The target is a DUF3558 domain-containing protein from Hoyosellaceae.

Target sequence: METRGLRRVGAGLAAALCVLLTACSDGAETEPEPQQDEPGQVDAAGLFFGECGGVSADELMQTTGISNVRLIERNSVGCRWEDPNFFGARASFSWYRGSPIGRERALVELSGRDVFDVSMQGPNGELHGFAGRGVGICEVSIESESDFFVWSVVFDQLSPPRDMCERVEALAEMTVTRAE

Starting minibinder sequence: MRFDIPGVDPDDIYLLNSAELDDGSTAYLVAVRLPRGRYEGAYVIIEPDGSTEIRLDLAIVYEEEVERRR

Predicted complex (target, then binder):
């Protein structure tokens, strides 16, 4: 019996599309320019990251260079792509809602990965986090208020690209720039 | 230490590392052996009140990495 695909995130589904906008814009008639979040215009406290981090399988493969993956899981905790080949590539997006990033860095360090700081520009200012580089894997974790998300990509173990973490950071930037 | 992960044979669980976290929890990094020479990483976190949280690290941990940490 295996426990693959079990919850990495207890609850906290990024299930809602446009909950942020739909809940407050029942008769929104104008959108001349984006402004700071206002009560009644933005119903959630923080950024809304789209399903699968707003990234399609084609974009995932284009950005990372991994190939032959297909979406194998989409649920309240995120999305997972897998190459059906035995040692093929994998990727996942996970959105931990209402969970501070707090101890996640320590967990990644426990795995022996090389951990370093990352930052990127979000819609409402700079977001911060860290990357964890391992053998043929890179994970990028980005904090947004009381949430964080993780992009994780497993590359070819025999010949991982030297810039694998830069590629995973690019996925995170897509997620961040597409967030609302 | 013996770990109880639902649905996993204890003989398939290998302790790779552990650390005490700032909130008083203890985190254990384990490898769970899968078919065909693969391993899946997991965290077993024991909270200060004794309760246990299990987090699956969906990244596959390869046999070479497991051996390096044994």
């Amino acid at each position: 019996m295996e426990t693959r695909g079990l919850r990495r995130v207890g609850a906290g589904l990024a299930a809602a599309l446009c909950v942020l906008l739909t809940a407050c814009s029942d008769g929104a008639e104008t959108e001349p320019e984006p402004q700071q979040d206002e009560p009644g215009q933005v119903d959630a406290a923080g950024l809304f990251f789209g399903e699968c981090g707003g990234v399609s399988a084609d974009e995932l493969m284009q950005t990372t260079g991994i190939s032959n993956v297909r979406l194998i899981e989409r649920n309240s905790v995120g999305c997972r792509w897998e190459d059906p080949n035995f040692f093929g590539a994998r990727a996942s997006f996970s959105w931990y809602r209402g969970s501070p990033i707090g101890r996640e860095r320590a967990l990644v360090e426990l795995s022996g990965r090389d951990v370093f700081d990352v930052s990127m520009q979000g819609p409402n200012g700079e977001l911060h986090g860290f990357a964890g580089r391992g053998v043929g894997i890179c994970e990028v974790s980005i904090e947004s208020e009381s949430d964080f998300f993780v992009w994780s990509v497993v590359f070819d173990q025999l010949s991982p690209p030297r810039d694998m973490c830069e590629r995973v950071e690019a996925l995170a930037e897509m997620t961040v720039t597409r967030a609302e | 230490m013996r770990f109880d992960i639902p649905g996993v044979d204890p003989d398939d669980i290998y302790l790779l590392n552990s650390a005490e976290l700032d909130d008083g929890s203890t985190a254990y990094l384990v490898a769970v052996r899968l078919p065909r020479g693969r391993y899946e990483g997991a965290y077993v976190i024991i909270e200060p009140d004794g309760s246990t949280e299990i987090r699956l690290d969906l990244a596959i941990v390869y046999e070479e990495e497991v051996e390096r940490r044994r």

All structures and binding changes described here are computational predictions, not experimental observations.

## Mutant 1

In the starting design, our first reference, binder Pro6 makes no steady target contact and Ala19 grazes target Leu110. What does P6N/A19L do?

Predicted affinity is about the same, so the reference stays. The pose shifts, but Asn6 finds no steady partner and Leu19 only brushes target Ala106 and Leu110, probably burying little extra surface.

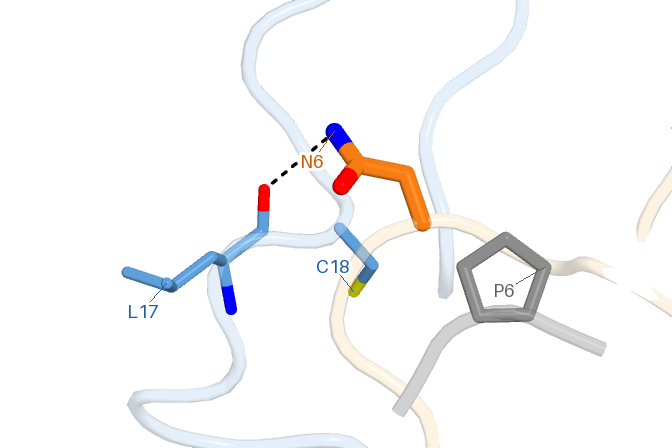
P6N with target Leu17 and Cys18, showing the old side chain in gray, the new in orange and target residues in blue. Only one of the repeated predictions is pictured each time, with dashes for its possible hydrogen bonds; the text follows the consensus of the predictions, so the two can differ.

## Mutant 2

Arg69, in the binder's helix, hydrogen-bonds to the backbone of target Ser111. How does R69Y fare?

The swap leaves predicted affinity essentially unchanged and is not kept. Tyr69 has no lasting contact in the shifted pose, which suggests that the hydrogen bond contributes little.

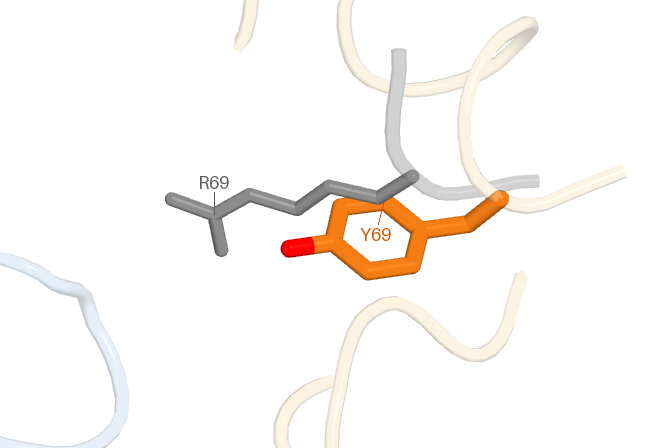
R69Y, with the old binder laid onto the new pose and no target residue near enough to draw.

## Mutant 3

Binder loop residue Pro35 has no steady partner, while Ile45 on strand 3 rests against target Arg103 and Leu107. What follows from P35V/I45M?

Predicted affinity holds level, and the reference stands. Met45 meets the same residues and Val35 skims target Phe86. One hydrophobic side chain seems to substitute for another at 45, although the pose moves and some loop contacts change.

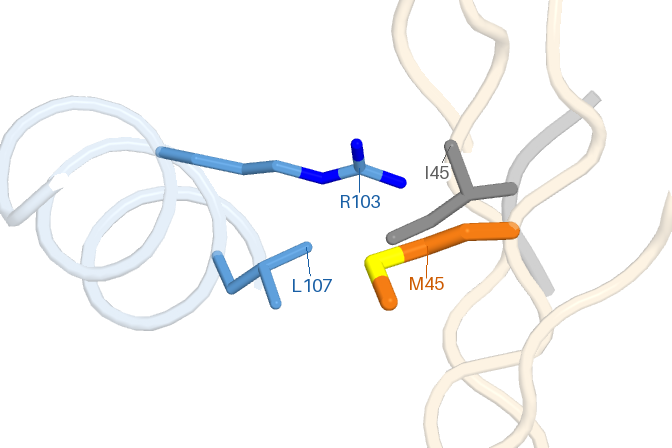
I45M with target Arg103 and Leu107.

## Mutant 4

Binder Glu40 on strand 3 lacks a steady contact, and loop residue Leu58 lies against target Arg80 and Ser92. What is the effect of E40D/L58Y?

There is no appreciable change in predicted affinity, and neither swap is kept. Asp40 forms a salt bridge with target Arg90, but Tyr58 retains only Arg80, and binder Tyr62 leaves target Phe87. Gains and losses may cancel.

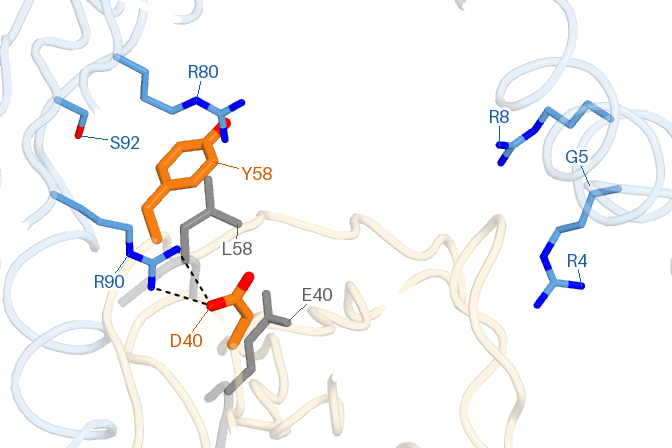
L58Y and E40D, with target residues including Arg80, Arg90 and Ser92.

## Mutant 5

On binder strand 4, Arg55 forms a salt bridge with target Glu104 but sits near the positive charge of target Arg103. Does R55K make a difference?

Predicted affinity is higher, and this mutant becomes the reference. In an adjusted pose, Lys55 keeps the bridge, packs against target Tyr96 and no longer lies close to Arg103. Lysine's more compact charged group probably preserves the attraction with less repulsion.

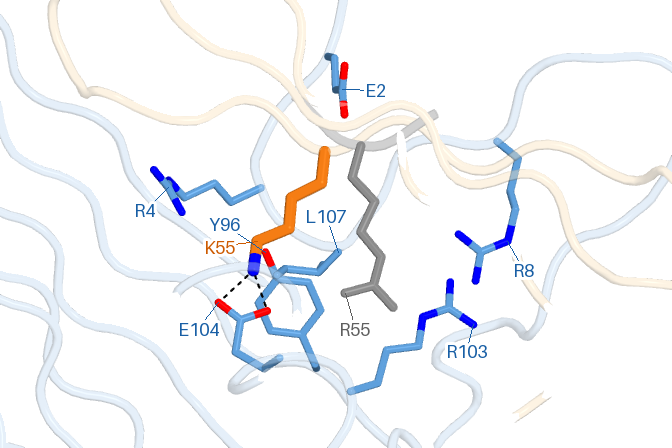
R55K, with target residues including Tyr96, Arg103 and Glu104.

## Mutant 6

Leu29 on binder strand 2 touches target Leu110 and Ser111. Binder Arg38 on strand 3 leans on target Phe86 and hydrogen-bonds to its backbone, close to the like charge of target Arg90. What happens with L29Y/R38Q?

The pair gives higher predicted affinity and is carried forward. Tyr29 covers the same residues, Gln38 contacts target Phe86 and Phe87, and binder Tyr43 now reaches Ser111. A broader side chain at 29 and relief of repulsion at 38 could each help, but this mutant cannot separate them.

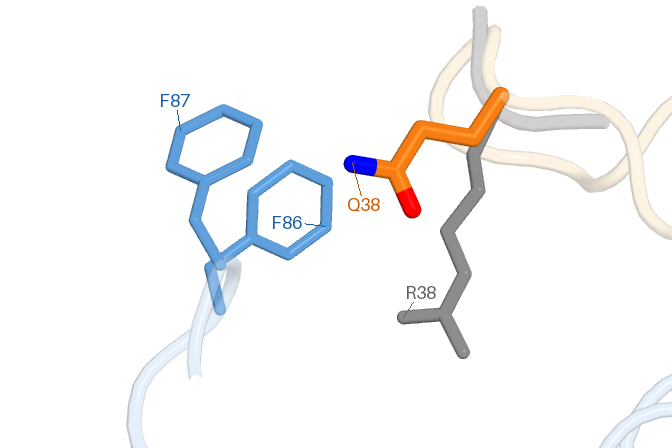
R38Q with target Phe86 and Phe87, the old binder laid onto the new pose.

## Mutant 7

Binder Tyr29 now lies on target Leu110 and Ser111, while Ile54 on strand 4 has no steady contact. How does Y29L/I54V compare?

Predicted affinity is lower, so both swaps are dropped. The pose shifts, yet Leu29 touches the same pair and Val54 gains no partner. Tyrosine may cover this helical patch more fully, though an indirect effect of Val54 cannot be excluded.

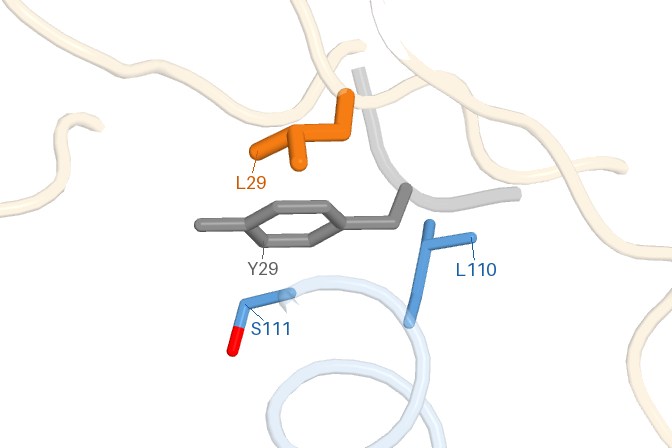
Y29L with target Leu110 and Ser111.

## Mutant 8

Binder loop residue Arg36 grazes target Phe86, and in the current pose Glu40 forms a salt bridge with target Arg90. What does R36N/E40D bring?

With higher predicted affinity, it becomes the reference. Asn36 settles against Phe86 and Asp40 keeps the bridge. Binder Gln38 gains a hydrogen bond to the backbone of target Phe87, and binder Tyr62 meets target Val135. Together, the shorter side chains may let this region seat more closely.

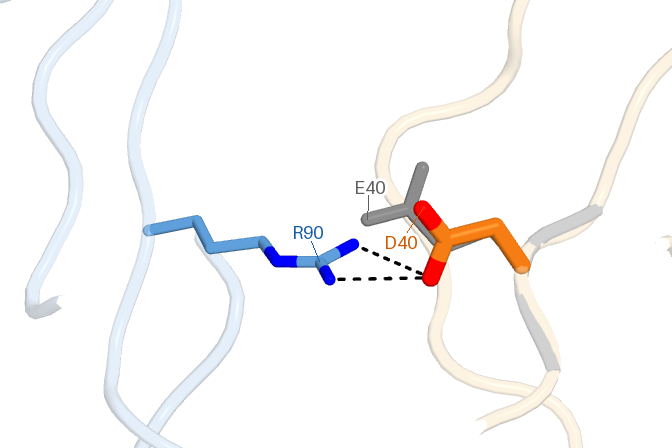
E40D with target Arg90, the old binder laid onto the new pose.

## Mutant 9

Asp4 sits in a binder loop with no steady target contact. What comes of D4T?

Predicted affinity is much as before, and the reference is retained. Thr4 also lacks a lasting partner despite a shift in pose, so the charge here appears unimportant to the interface.

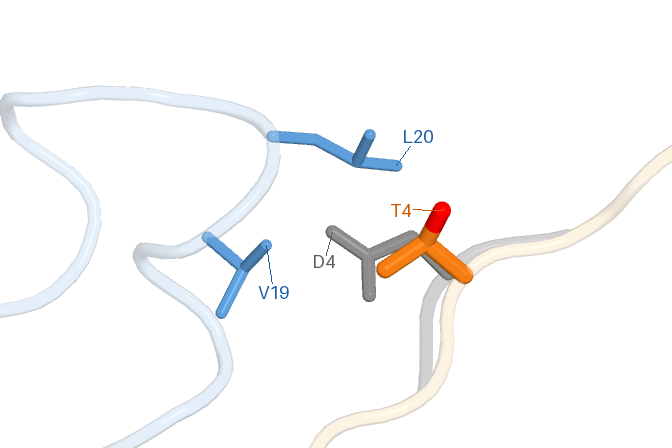
D4T with target Val19 and Leu20, the old binder laid onto the new pose.

## Mutant 10

Binder loop residue Asp23 pairs with target Arg103, and Ala27 on strand 2 lightly touches target Leu107 and Leu110. Where does D23E/A27I lead?

It leads to lower predicted affinity and is set aside. Glu23 keeps the salt bridge and Ile27 presses against both leucines, but binder Tyr43 loses target Ser111. The bulkier Ile27 may disturb neighboring packing, or the more flexible Glu23 may cost more to hold in place.

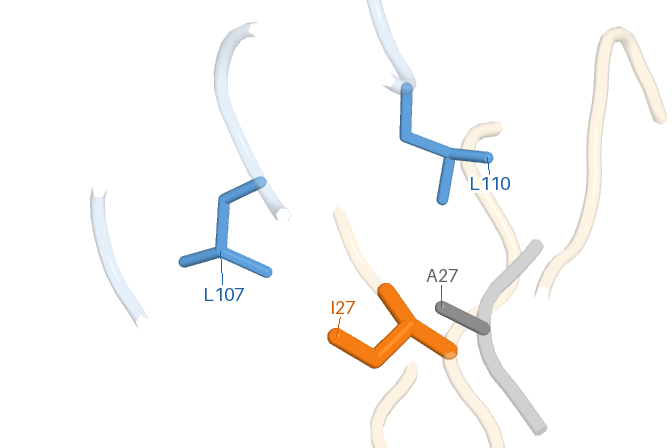
A27I with target Leu107 and Leu110.

## Mutant 11

Binder Tyr29 covers target Leu110 and Ser111, and loop residue Tyr62 rests on target Val135. What is the result of Y29S/Y62T?

Predicted affinity comes out lower, leaving the reference in place. Ser29 reaches only Leu110, and Thr62 has no steady contact. Losing the surface buried by the rings is a likely cause, though each swap's share is unknown.

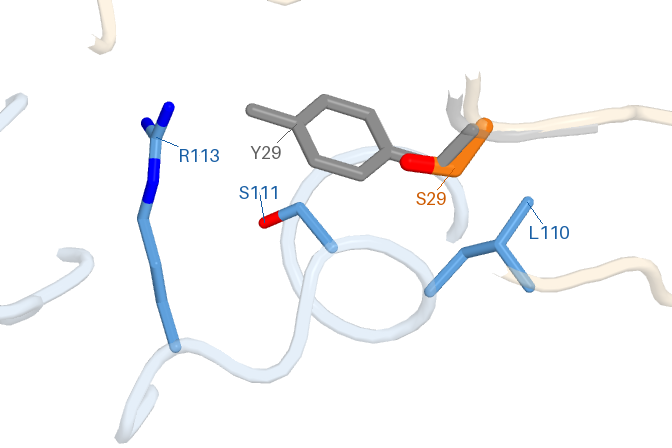
Y29S with target Leu110, Ser111 and Arg113.

## Mutant 12

On binder strand 2, Ser25 hydrogen-bonds to target Arg103 and Tyr29 contacts target Leu110 and Ser111. How does S25T/Y29L turn out?

Predicted affinity is far lower, and the mutant is discarded. Leu29 keeps both partners, but Thr25 merely brushes Arg103. As the pose moves, binder Asp23 loses its bridge to Arg103, and binder Asn36 and Gln38 lose, respectively, their packing with target Phe86 and hydrogen bond to target Phe87. Threonine's extra methyl group, the missing ring, or both may unseat the binder.

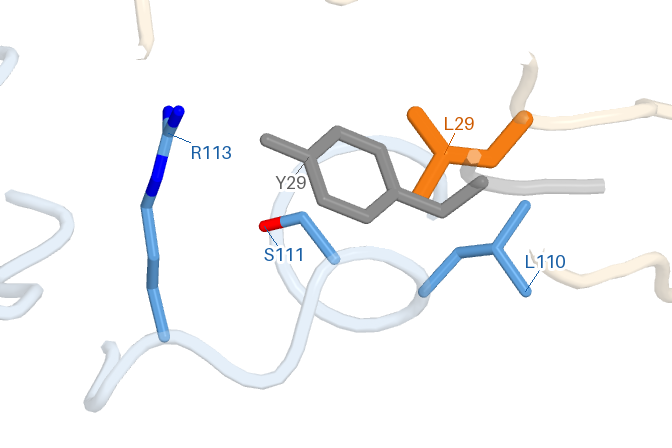
Y29L with target Leu110, Ser111 and Arg113.

## Mutant 13

Ala19 on binder strand 1 just reaches target Leu110, and binder Tyr62 lies against target Val135. What does A19V/Y62P change?

Predicted affinity stays about level, so neither swap is adopted. Pro62 has no steady contact, but Val19 packs against Leu110 and binder Ile60 picks up target Gln157. Either these gains compensate or Tyr62 matters little, which would point to Ser29 as the problem in mutant 11.

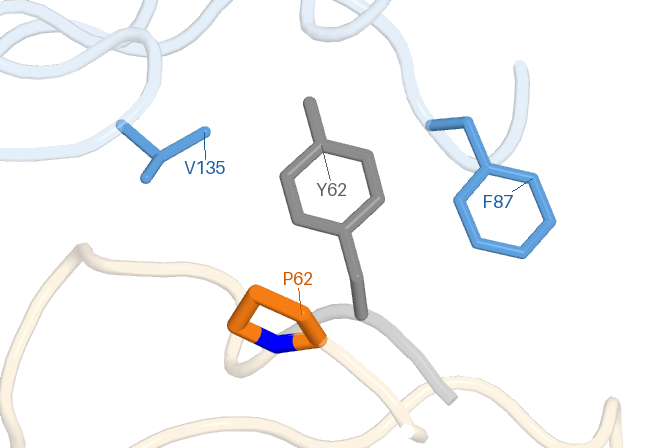
Y62P with target Phe87 and Val135.

## Mutant 14

Binder Asp23 and Glu47, the latter on strand 3, both form salt bridges with target Arg103. What happens under D23H/E47G?

Predicted affinity is roughly unchanged, and the reference stays. Neither His23 nor Gly47 holds a contact in the shifted pose. The two bridges seem dispensable, perhaps because pairing these charges barely repays the cost of taking them out of water.

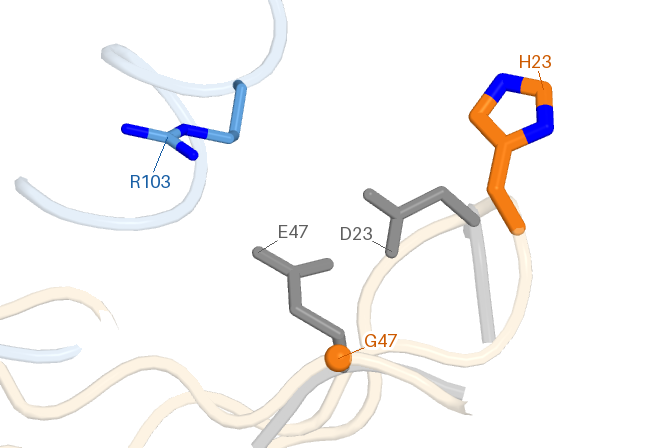
E47G and D23H with target Arg103.

## Mutant 15

Binder Glu47 pairs with target Arg103, while Leu56 on strand 4 has no steady partner. How does E47Q/L56P fare?

Predicted affinity is higher, and both swaps enter the reference. Neither new residue makes a steady contact, and binder Asp23 also loses its bridge to Arg103, so the contacts do not explain the gain. Proline might help shape the following loop, but that is conjecture.

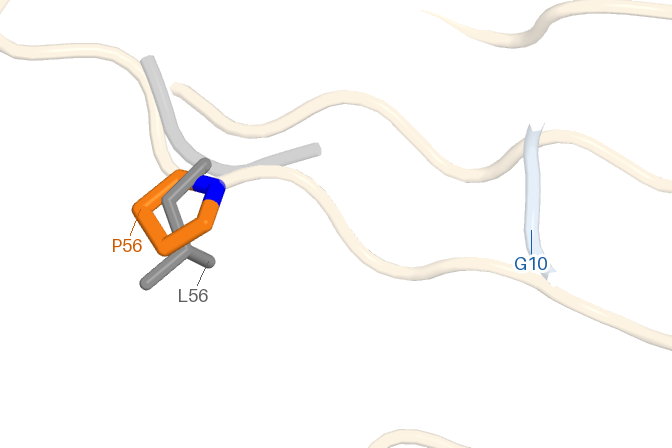
L56P with target Gly10.

## Mutant 16

Asn17 on binder strand 1 touches target Leu110 and hydrogen-bonds to its backbone. Does N17D matter?

Predicted affinity is about equal, and Asn17 is retained. Asp17 keeps the packing but loses the hydrogen bond, as expected without an amide donor, while binder Lys55 regains contact with target Tyr96. The bond appears to be minor or readily offset.

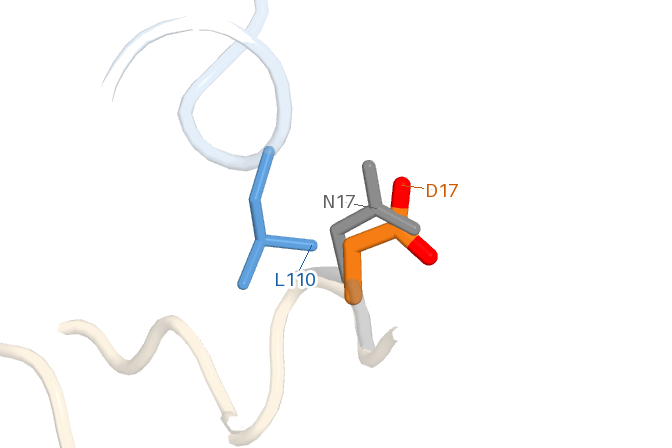
N17D with target Leu110.

## Mutant 17

Binder Leu58 now nestles among target Arg90, Ala91, Ser92, Ser152 and Val154, its backbone hydrogen-bonded to Arg90. Binder Asn17 still bonds to target Leu110. What does N17D/L58Y do?

The result is lower predicted affinity, and the reference holds. Asp17 again keeps only its packing, while Tyr58 loses the backbone bond and just skims target Arg80, Arg90, Ser92 and Val154. Since N17D alone is neutral, L58Y is the likely cause. The ring seems too large for this site, and in mutant 4 the less engaged leucine had less to lose.

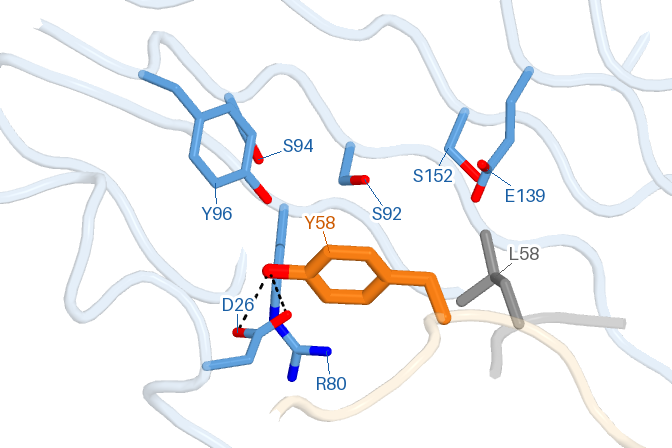
L58Y, with target residues including Arg80, Ser92 and Ser152.

## Mutant 18

Binder Ile45 rests on target Leu107, and binder Leu58 occupies the same site on the target's strands. What follows from I45L/L58R?

Predicted affinity is lower, so the swaps are not kept. Leu45 still meets Leu107. Arg58 keeps the backbone bond and adds a hydrogen bond to target Tyr96 and a salt bridge to target Glu139, but gives up leucine's packing. Binder Leu21, Gln38 and Tyr62 also lose interactions as the pose shifts. The polar gains probably cannot replace a snug fit, although I45L may contribute.

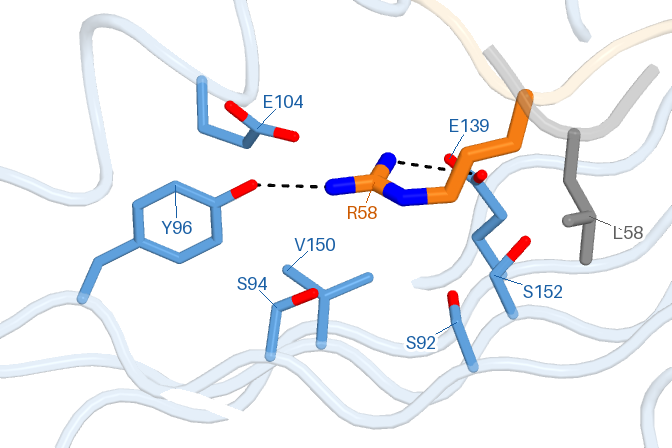
L58R, with target residues including Ser92, Tyr96 and Glu139.

## What the predictions favor

The best design is mutant 15, which carries L29Y/R36N/R38Q/E40D/E47Q/R55K/L56P. Its predicted affinity is far higher than the starting design's, and its interface is modelled with confidence.

Final sequence: MRFDIPGVDPDDIYLLNSAELDDGSTAYYVAVRLPNGQYDGAYVIIQPDGSTEIKPDLAIVYEEEVERRR

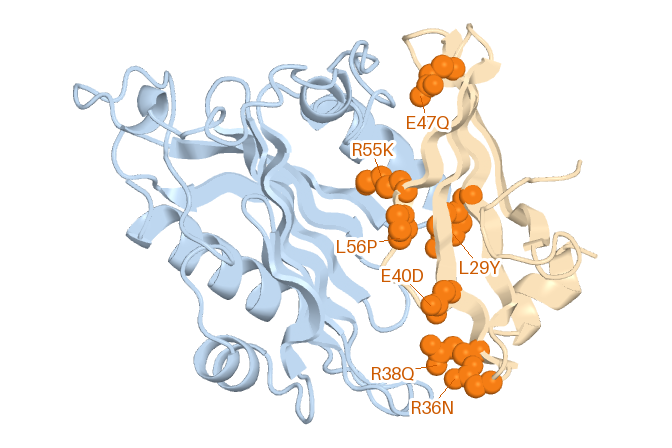
The final complex, with the target pale blue, the binder pale orange and side chains that differ from the start as orange spheres.

Along the target helix bearing Leu107, Leu110 and Ser111, the predictions favor aromatic and hydrophobic cover from binder Tyr29, Tyr43 and Ile45. Every mutant that replaces Tyr29 has lower predicted affinity, though each carries a second swap. Nearby, lysine is preferred to arginine at binder position 55, opposite target Glu104, the only gain traced to a single swap. Binder Glu53 and Asp57 pair with target Arg103 and Arg113, but their importance is untested.

At the target's Phe86 and Phe87 loop, the favored designs have neutral amides in place of arginines at binder positions 36 and 38, with Asp40 bridging to target Arg90. Against the target's strands, they have an aliphatic side chain of leucine's size at binder position 58, with Ile60 and Tyr62 packing nearby.

The predictions argue against shrinking binder residue 29, putting tyrosine or arginine in place of a well-seated Leu58 and, less certainly, adding branched bulk at 25 or 27. Extra salt bridges to target Arg103 appear to offer little. Overall, they favor close packing on the target's helix, loop and strands, without binder arginines crowding target Arg90 or Arg103.